# Designing a minibinder for an Arthrobacter HPt domain-containing protein

The target is the HPt domain-containing protein from Arthrobacter sp. RIT-PI-e.

Target sequence: MAAPLLDRRVLEDMERDFPDSMVVARFADDFCATLQGKLDRLGAALGGSDRVDAHDAVLSLTSSAAMVGAQRLSQTARATERQIAAGDLEAAARSLALLCGCGIETRQELQRTYLTHH

Starting binder sequence: MSKRERYEEQFEILEEIAAKLEGSPGGSSRKRRFGLAFAENFLDEVVSDDDPDDDELIRALTQLIRQIKALLQ

Predicted structure:
Amino acid sequence: MAAPLLDRRVLEDMERDFPDSMVVARFADDFCATLQGKLDRLGAALGGSDRVDAHDAVLSLTSSAAMVGAQRLSQTARATERQIAAGDLEAAARSLALLCGCGIETRQELQRTYLTHH
Amino acid sequence: MSKRERYEEQFEILEEIAAKLEGSPGGSSRKRRFGLAFAENFLDEVVSDDDPDDDELIRALTQLIRQIKALLQ
Repeated sequence: MAAPLLDRRVLEDMERDFPDSMVVARFADDFCATLQGKLDRLGAALGGSDRVDAHDAVLSLTSSAAMVGAQRLSQTARATERQIAAGDLEAAARSLALLCGCGIETRQELQRTYLTHH
Repeated sequence: MSKRERYEEQFEILEEIAAKLEGSPGGSSRKRRFGLAFAENFLDEVVSDDDPDDDELIRALTQLIRQIKALLQ
């Protein structure tokens, strides 16, 4: 079974732990606002064969996705990270289209569910 | 919203998170890992911007990350 786009328990736990709605709302909004920049950084690093920056970029993406409960994006990014760590930049570059598509779907899901509840 | 305004708002949110973590010693490890990831992602963004006007923010973020890491131990 494919991982869900969004594990809503992550954000629900966050709202319970930080009941000021500005904290959770700002966090989710910042993820959506910065996601494309993280994908662009990763793409530029892979295109320039900069393995070190590609690794840093994909770790930043993985961590950010995990923080909002973007389970599918996080899992896809972790797979790409392992490819970069193994030096397989061609596989990582092929995964970039999948990451970008998953990122768009994840952002849309966050905006749809976030706006519904806020 | 300007970059500076966004950074100021994000830092205020992080301070609120850190305050809640300090007020709940022995709380959920997920909450502490969240605070650390939030802070580390923010620091990475500020550093990659490579703006000398942000040097004081970088120092403040570095210290706050140290404090949150201490709570993980």

Every structure and binding effect described here is computed, not measured.

## Helix 1 and the face of helix 2

Problem: What does E12R do in the binder's helix 1?

Solution: The modelled interaction holds level. Neither glutamate nor arginine keeps steady contact with the target, which probably makes the charge reversal unimportant. Elsewhere, binder Phe34 picks up contact with target Met67. The starting design stays.

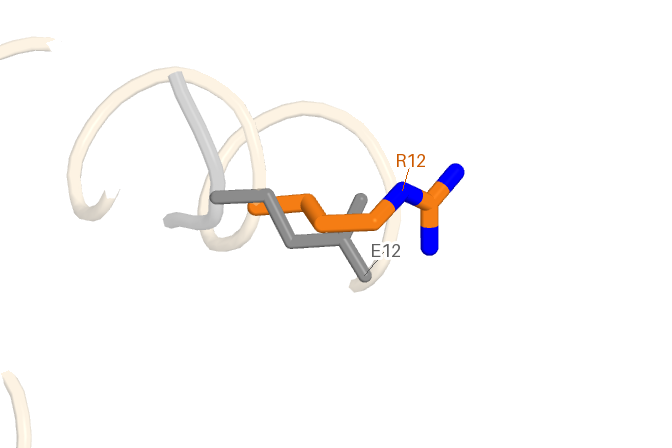
E12R, with no target residue near enough to draw; close-ups show old side chains in gray, new ones in orange and target residues in blue. Throughout, dashed lines are the polar contacts of just the one model drawn; some don't hold up in repeat predictions, and the text doesn't count them.

Problem: What about F34E, in helix 2?

Solution: The modelled interaction gets weaker, and the mutant is dropped. Binder Phe34 rests against the target's Met14, Phe18 and Phe27. With glutamate, no reliable complex is predicted, plausibly because a charge is costly to bury among these nonpolar side chains.

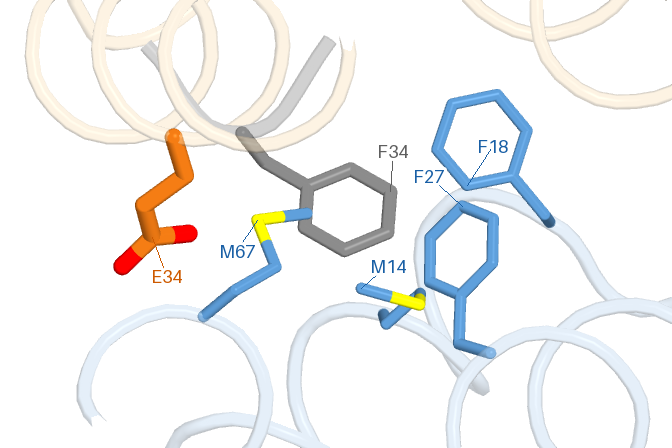
F34E with target Met14, Phe18, Phe27 and Met67.

Problem: How does N41D/V47E/D55A fare, spanning helices 2 and 3?

Solution: There is no clear change in the modelled interaction, so nothing is kept. Binder Asn41 hydrogen-bonds to target Lys38, whereas Asp41 forms a salt bridge with it and a hydrogen bond to target Ser64. Binder positions 47 and 55 have no lasting target contact before or after. Favorable-looking contacts do not guarantee a net gain.

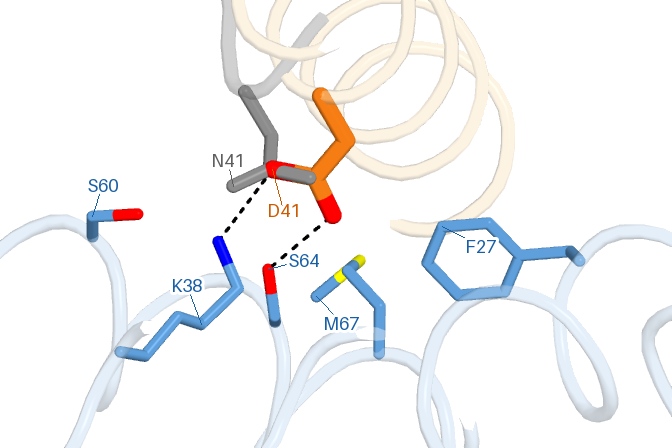
N41D with target Lys38, Ser60 and Ser64.

Problem: Does R30K, in helix 2, make a difference?

Solution: The modelled interaction is much the same, and the substitution is left behind. Binder Arg30 only grazes target Val10 and Asp13, while lysine brushes target Met14. Both are long and positive, so little seems to be at stake.

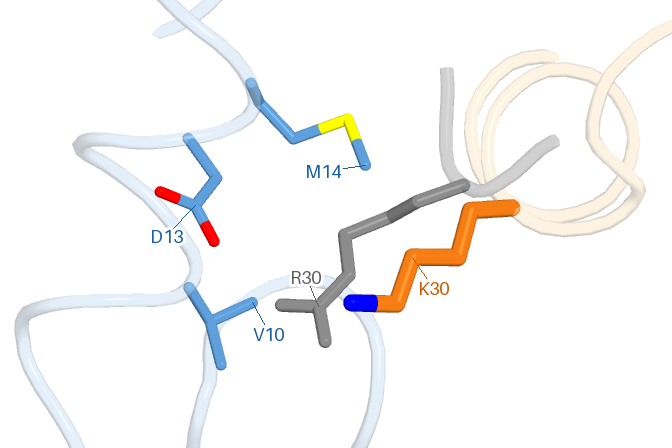
R30K with target Val10, Asp13 and Met14.

Problem: What follows from R30V/F34Y, both in helix 2?

Solution: This pair weakens the modelled interaction and is discarded. Valine shortens a binder side chain that lightly touched the target, and tyrosine adds a hydroxyl to the ring lying against target Met14, Phe18 and Phe27. The mutant's placement is uncertain, and this comparison cannot separate the substitutions.

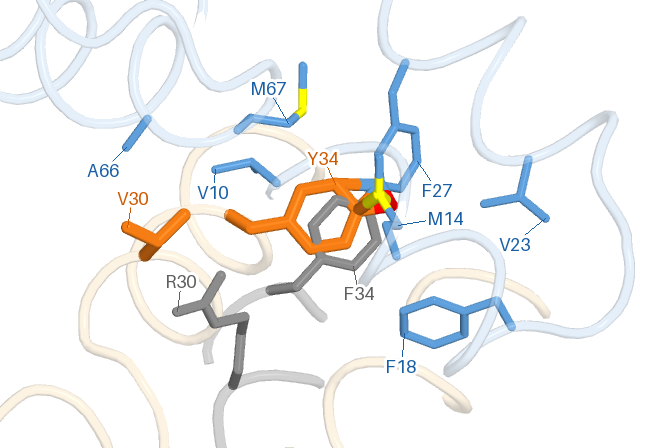
R30V/F34Y with target Val10, Met14, Phe18 and Phe27.

Problem: And F34Y alone?

Solution: Again the modelled interaction gets weaker, so the binder keeps Phe34. The hydroxyl is enough to do harm without R30V. No dependable complex emerges, but the glutamate and tyrosine results together suggest that the target's nonpolar patch has little room for polar groups.

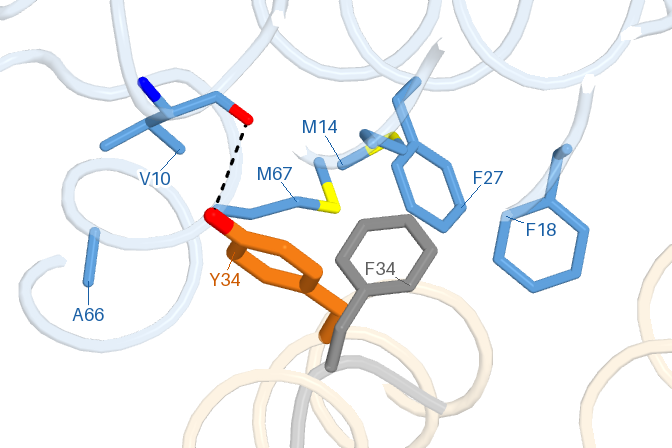
F34Y with target Met14, Phe18, Phe27 and Met67.

## Around the target's Arg26 and Asp17

Problem: What happens with Q10S, in helix 1?

Solution: The modelled interaction gets stronger, making this the best design so far. Binder Gln10 merely skimmed target Asp30, whereas Ser10 hydrogen-bonds to target Arg26. Binder Arg6 also gains a salt bridge to target Asp30, although binder Arg30 now lies near the like-charged target Arg16. The smaller side chain may let the helix settle more favorably.

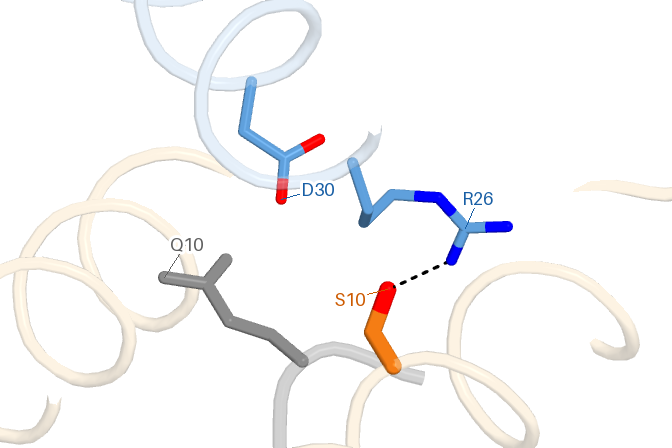
Q10S with target Arg26 and Asp30.

Problem: With Ser10 in place, what does F38M do in helix 2?

Solution: The modelled interaction becomes much weaker, and the mutant is rejected. Binder Phe38 lies against target Arg26 and Phe27, and with methionine the complex cannot be placed reliably. Methionine is also nonpolar, so the flat, rigid ring is probably what is missed.

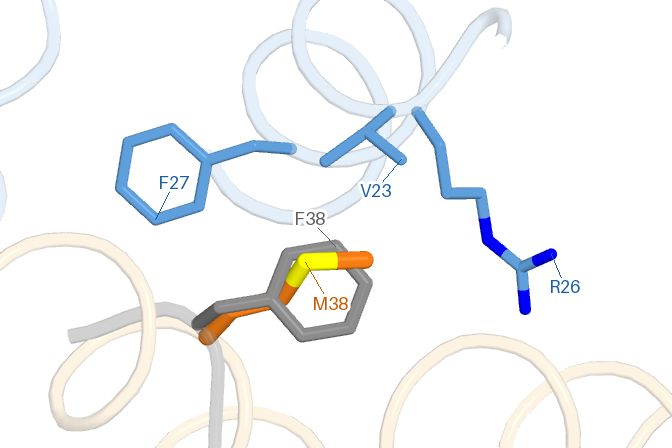
F38M with target Val23, Arg26 and Phe27.

Problem: How does E9L/R30Q, one substitution each in helices 1 and 2, compare?

Solution: A far weaker modelled interaction rules it out. Binder Glu9 had a salt bridge to target Arg26, and binder Arg30 had one to target Asp17 while leaning on target Met14. Neither replacement is charged, and leucine's side chain cannot hydrogen-bond either. With no trustworthy structure, either substitution could be responsible.

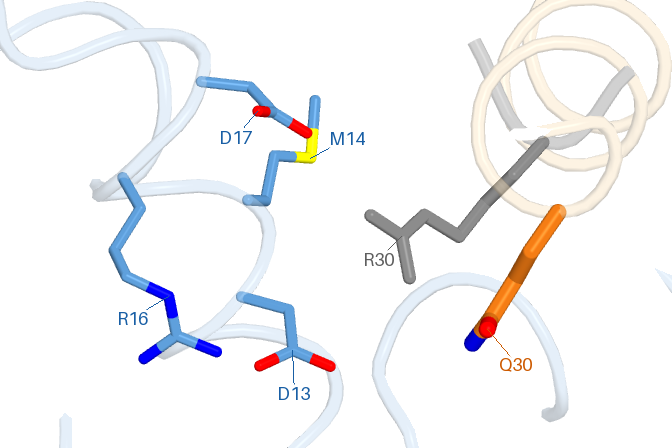
R30Q with target Asp13, Met14, Arg16 and Asp17.

Problem: What is the effect of R6D, early in helix 1?

Solution: It makes the modelled interaction weaker and is not retained. Binder Arg6 lay against target Arg26, despite their like charges, and formed salt bridges with target Asp29 and Asp30. Aspartate only just reaches that arginine. A short, negative side chain likely offers too little surface and suits the acidic neighbors poorly.

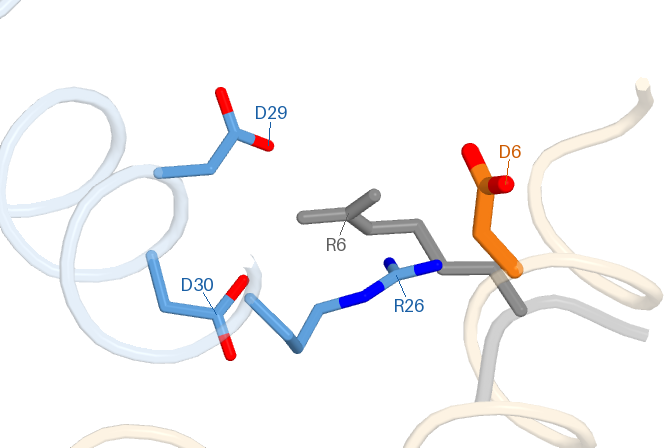
R6D with target Arg26, Asp29 and Asp30.

## Helix 2 along the target's Phe27 and Lys38

Problem: What comes of R30S/F38L/N41W, all in helix 2?

Solution: The modelled interaction weakens sharply, and the mutant is set aside. It replaces binder side chains that paired with target Asp17, rested on target Arg26 and Phe27, and hydrogen-bonded to target Lys38 and Ser64. No credible arrangement is found. Losing the Phe38 ring is a plausible cause, given F38M, but no substitution is isolated.

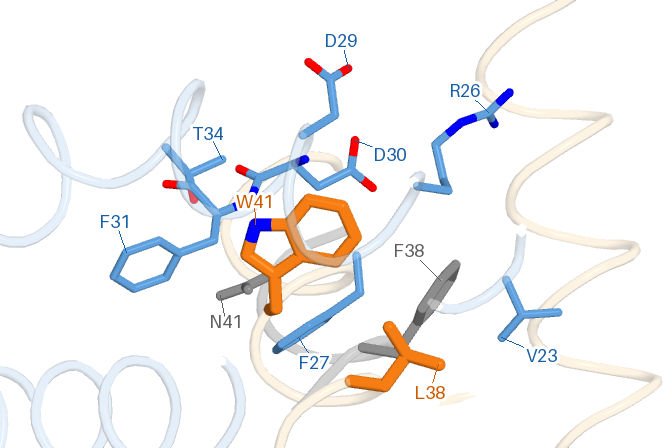
F38L/N41W, laid onto the earlier design's pose, with target Arg26, Phe27, Asp30 and Thr34.

Problem: What if the substitutions in helix 2 are F38M/D44S?

Solution: The modelled interaction is far weaker, so neither is kept. Besides the ring at position 38, the binder gives up the aspartate that formed a salt bridge with target Lys38, and its position becomes uncertain. F38M alone already caused a large loss, so this says little about Ser44.

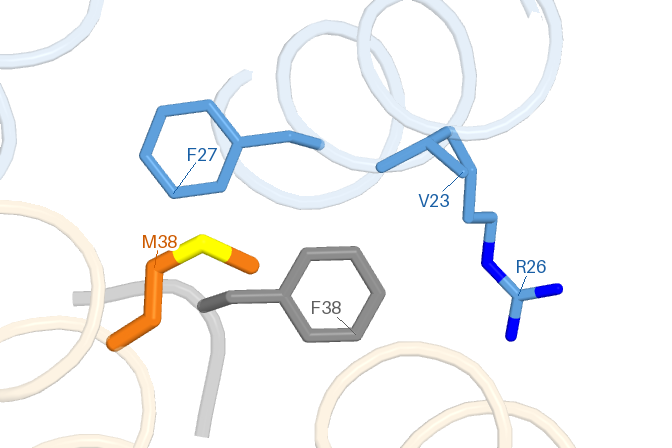
F38M with target Val23, Arg26 and Phe27.

Problem: How does F34L/N41S play out on the same helix?

Solution: The pair is dropped, with a much weaker modelled interaction. In the best design so far, binder Phe34 nestles among target Met14, Phe18, Val23, Val24, Phe27 and Met67. Leucine may underfill that space, while serine may fall short of Asn41's partners, target Lys38 and Ser64. The predicted complex is too uncertain to tell.

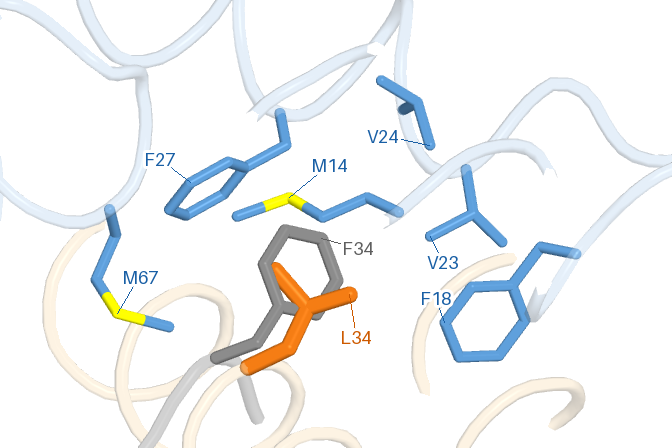
F34L with target Met14, Phe18, Val23, Val24, Phe27 and Met67.

## The face of helix 1

Problem: What does R6V/E9L do in helix 1?

Solution: It greatly weakens the modelled interaction and goes no further. Binder Arg6 paired with target Asp29 and Asp30, and binder Glu9 with target Arg26. The mutant has no well-defined placement, perhaps because purely nonpolar side chains leave this charged patch without hydrogen-bond partners.

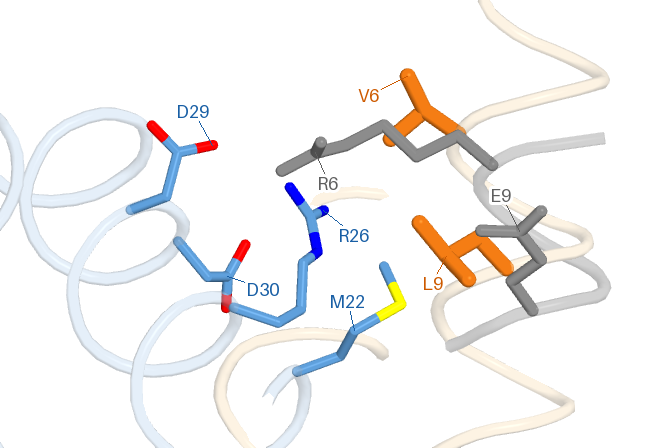
R6V/E9L with target Met22, Arg26, Asp29 and Asp30.

Problem: What does R6Y/I13L do in that helix?

Solution: The modelled interaction strengthens, and both substitutions enter the best design so far. Binder Tyr6 lies against target Arg26, makes a backbone hydrogen bond with it, and hydrogen-bonds to target Arg26, Asp29 and Asp30. Binder Leu13 keeps isoleucine's contacts with target Val23 and Arg26 and adds Met22. Elsewhere, binder Phe38 reaches target Val23, and binder Arg30 leaves the vicinity of target Arg16. Tyrosine plausibly supplies surface and hydrogen bonding without repelling arginine, though its share of the gain is unknown.

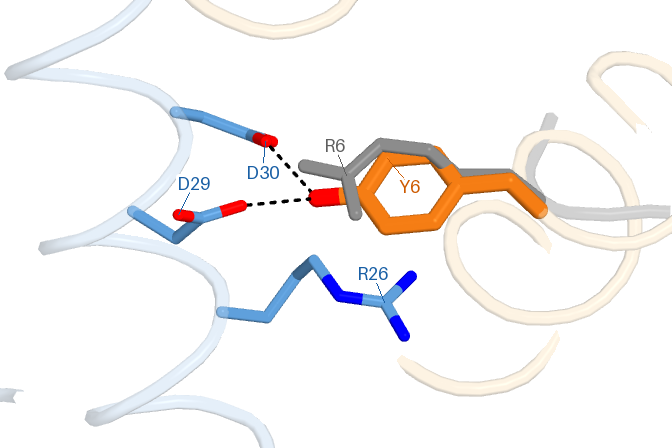
R6Y with target Arg26, Asp29 and Asp30.

## The nonpolar patch and its rim

Problem: Building on Tyr6, Ser10 and Leu13, how does F34K/A37M in helix 2 fare?

Solution: The modelled interaction gets far weaker, and the pair is abandoned. Lysine puts a charge where binder Phe34 filled the nonpolar patch. Methionine adds bulk where binder Ala37 already touched target Phe27 and Met67. Poor burial and crowding are both possible, but no convincing complex is available to distinguish them.

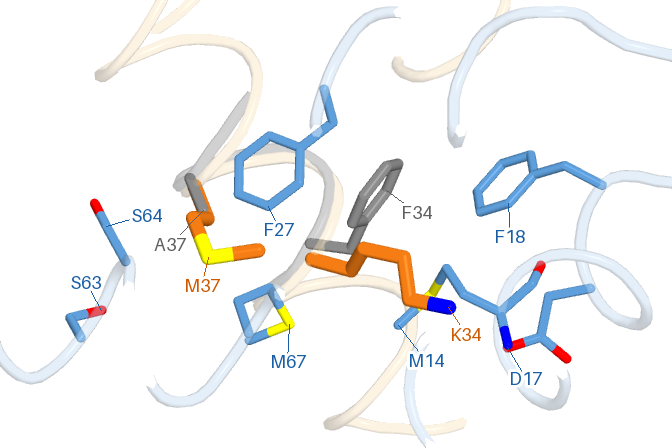
F34K/A37M, laid onto the earlier design's pose, with target Met14, Phe18, Phe27 and Met67.

Problem: What about E16R/F38L, across helices 1 and 2?

Solution: The result is a much weaker modelled interaction, and the best design so far stands. Binder Glu16 hydrogen-bonded to target Ser21, and binder Phe38 covered target Val23, Arg26 and Phe27. The mutant's placement is unreliable. Every mutant lacking Phe38 has lost heavily, which casts suspicion on F38L without clearing E16R.

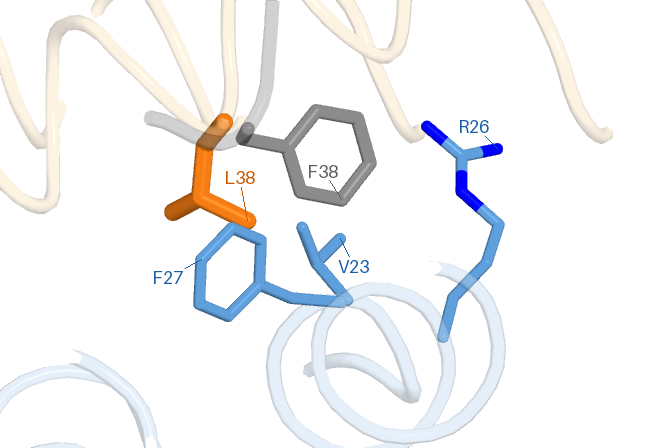
F38L with target Val23, Arg26 and Phe27.

## The polar edges

Problem: Where does E9S/E45L, in helices 1 and 2, lead?

Solution: The modelled interaction gets much stronger, and this mutant becomes the best design so far. Binder Ser9 hydrogen-bonds to target Arg26 in place of glutamate's salt bridge, so this position evidently need not be charged. Binder Leu45 keeps glutamate's contact with target Thr34 without putting a negative charge beside target Asp30. That relief may help, but neither substitution is tested alone. The gain comes even though binder Tyr6 loses a hydrogen bond to target Arg26, binder Lys20 loses contact with target Phe18, and binder Arg30 with target Asp13.

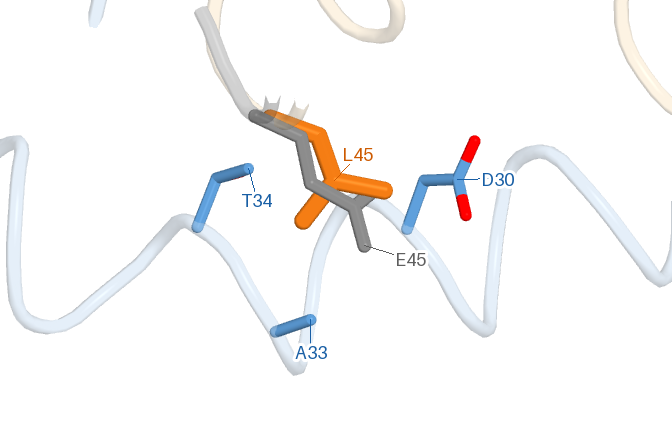
E45L with target Asp30, Ala33 and Thr34.

Problem: On that background, what does E16Q/N41D/D44E do in helices 1 and 2?

Solution: A stronger modelled interaction carries all three forward. Binder Gln16 brushes target Asp20, where glutamate by now had no stable contact. Binder Asn41 had hydrogen-bonded to target Thr34, Lys38 and the Asp30 backbone; Asp41 instead forms a salt bridge with Lys38 and a hydrogen bond to target Ser64. Binder Glu44 preserves aspartate's salt bridge to target Lys38, also lies against it, and reaches target Ser60. Binder Lys20 gains a hydrogen bond to target Asp17's backbone. N41D appeared earlier in a mutant with no net gain, so any benefit from it may depend on its surroundings.

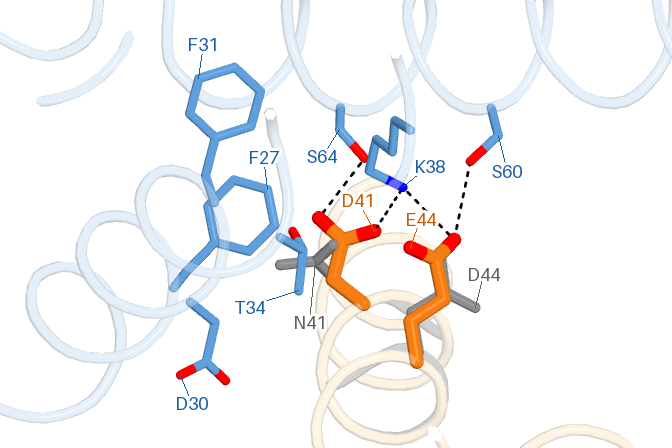
N41D/D44E with target Thr34, Lys38, Ser60 and Ser64.

## What the target asks of a binder

The best design overall carries R6Y/E9S/Q10S/I13L/E16Q/N41D/D44E/E45L. Its modelled interaction is far stronger than the starting design's, and its interface is predicted with confidence.

Final binder sequence: MSKREYYESSFELLEQIAAKLEGSPGGSSRKRRFGLAFAEDFLELVVSDDDPDDDELIRALTQLIRQIKALLQ

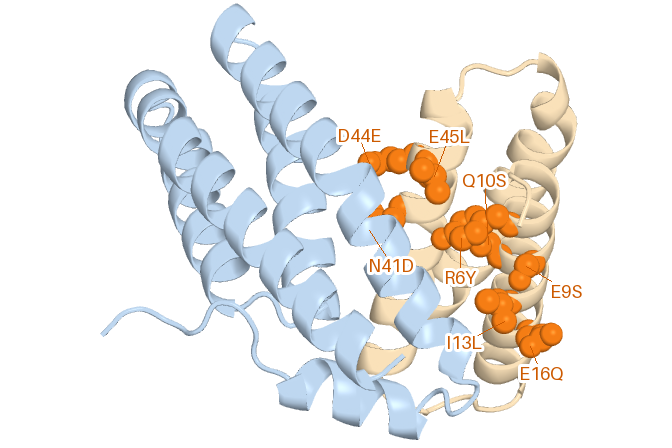
The final complex, with the target in pale blue, the binder in pale orange and side chains that differ from the start as orange spheres.

At the center, the predictions favor phenylalanine at binder positions 34 and 38, over the target's nonpolar patch around Phe18, Val23 and Phe27. The binder's Leu13, Ile17 and small Ala37 surround these rings with further nonpolar contact.

Around target Arg26 and Asp30, they favor neutral hydrogen-bonding side chains: binder Tyr6, Ser9 and Ser10. Along helix 2, the favored design sets Arg30 against target Asp17, the acidic Asp41 and Glu44 against target Lys38, and the uncharged Leu45 against target Thr34. Only Ser10 showed its gain alone; the other retained substitutions are supported as combinations.

The predictions argue against polar or charged groups at binder position 34, giving up either phenylalanine ring, and aspartate at position 6. Leucine at position 9 is also suspect, although it was only tried alongside other substitutions.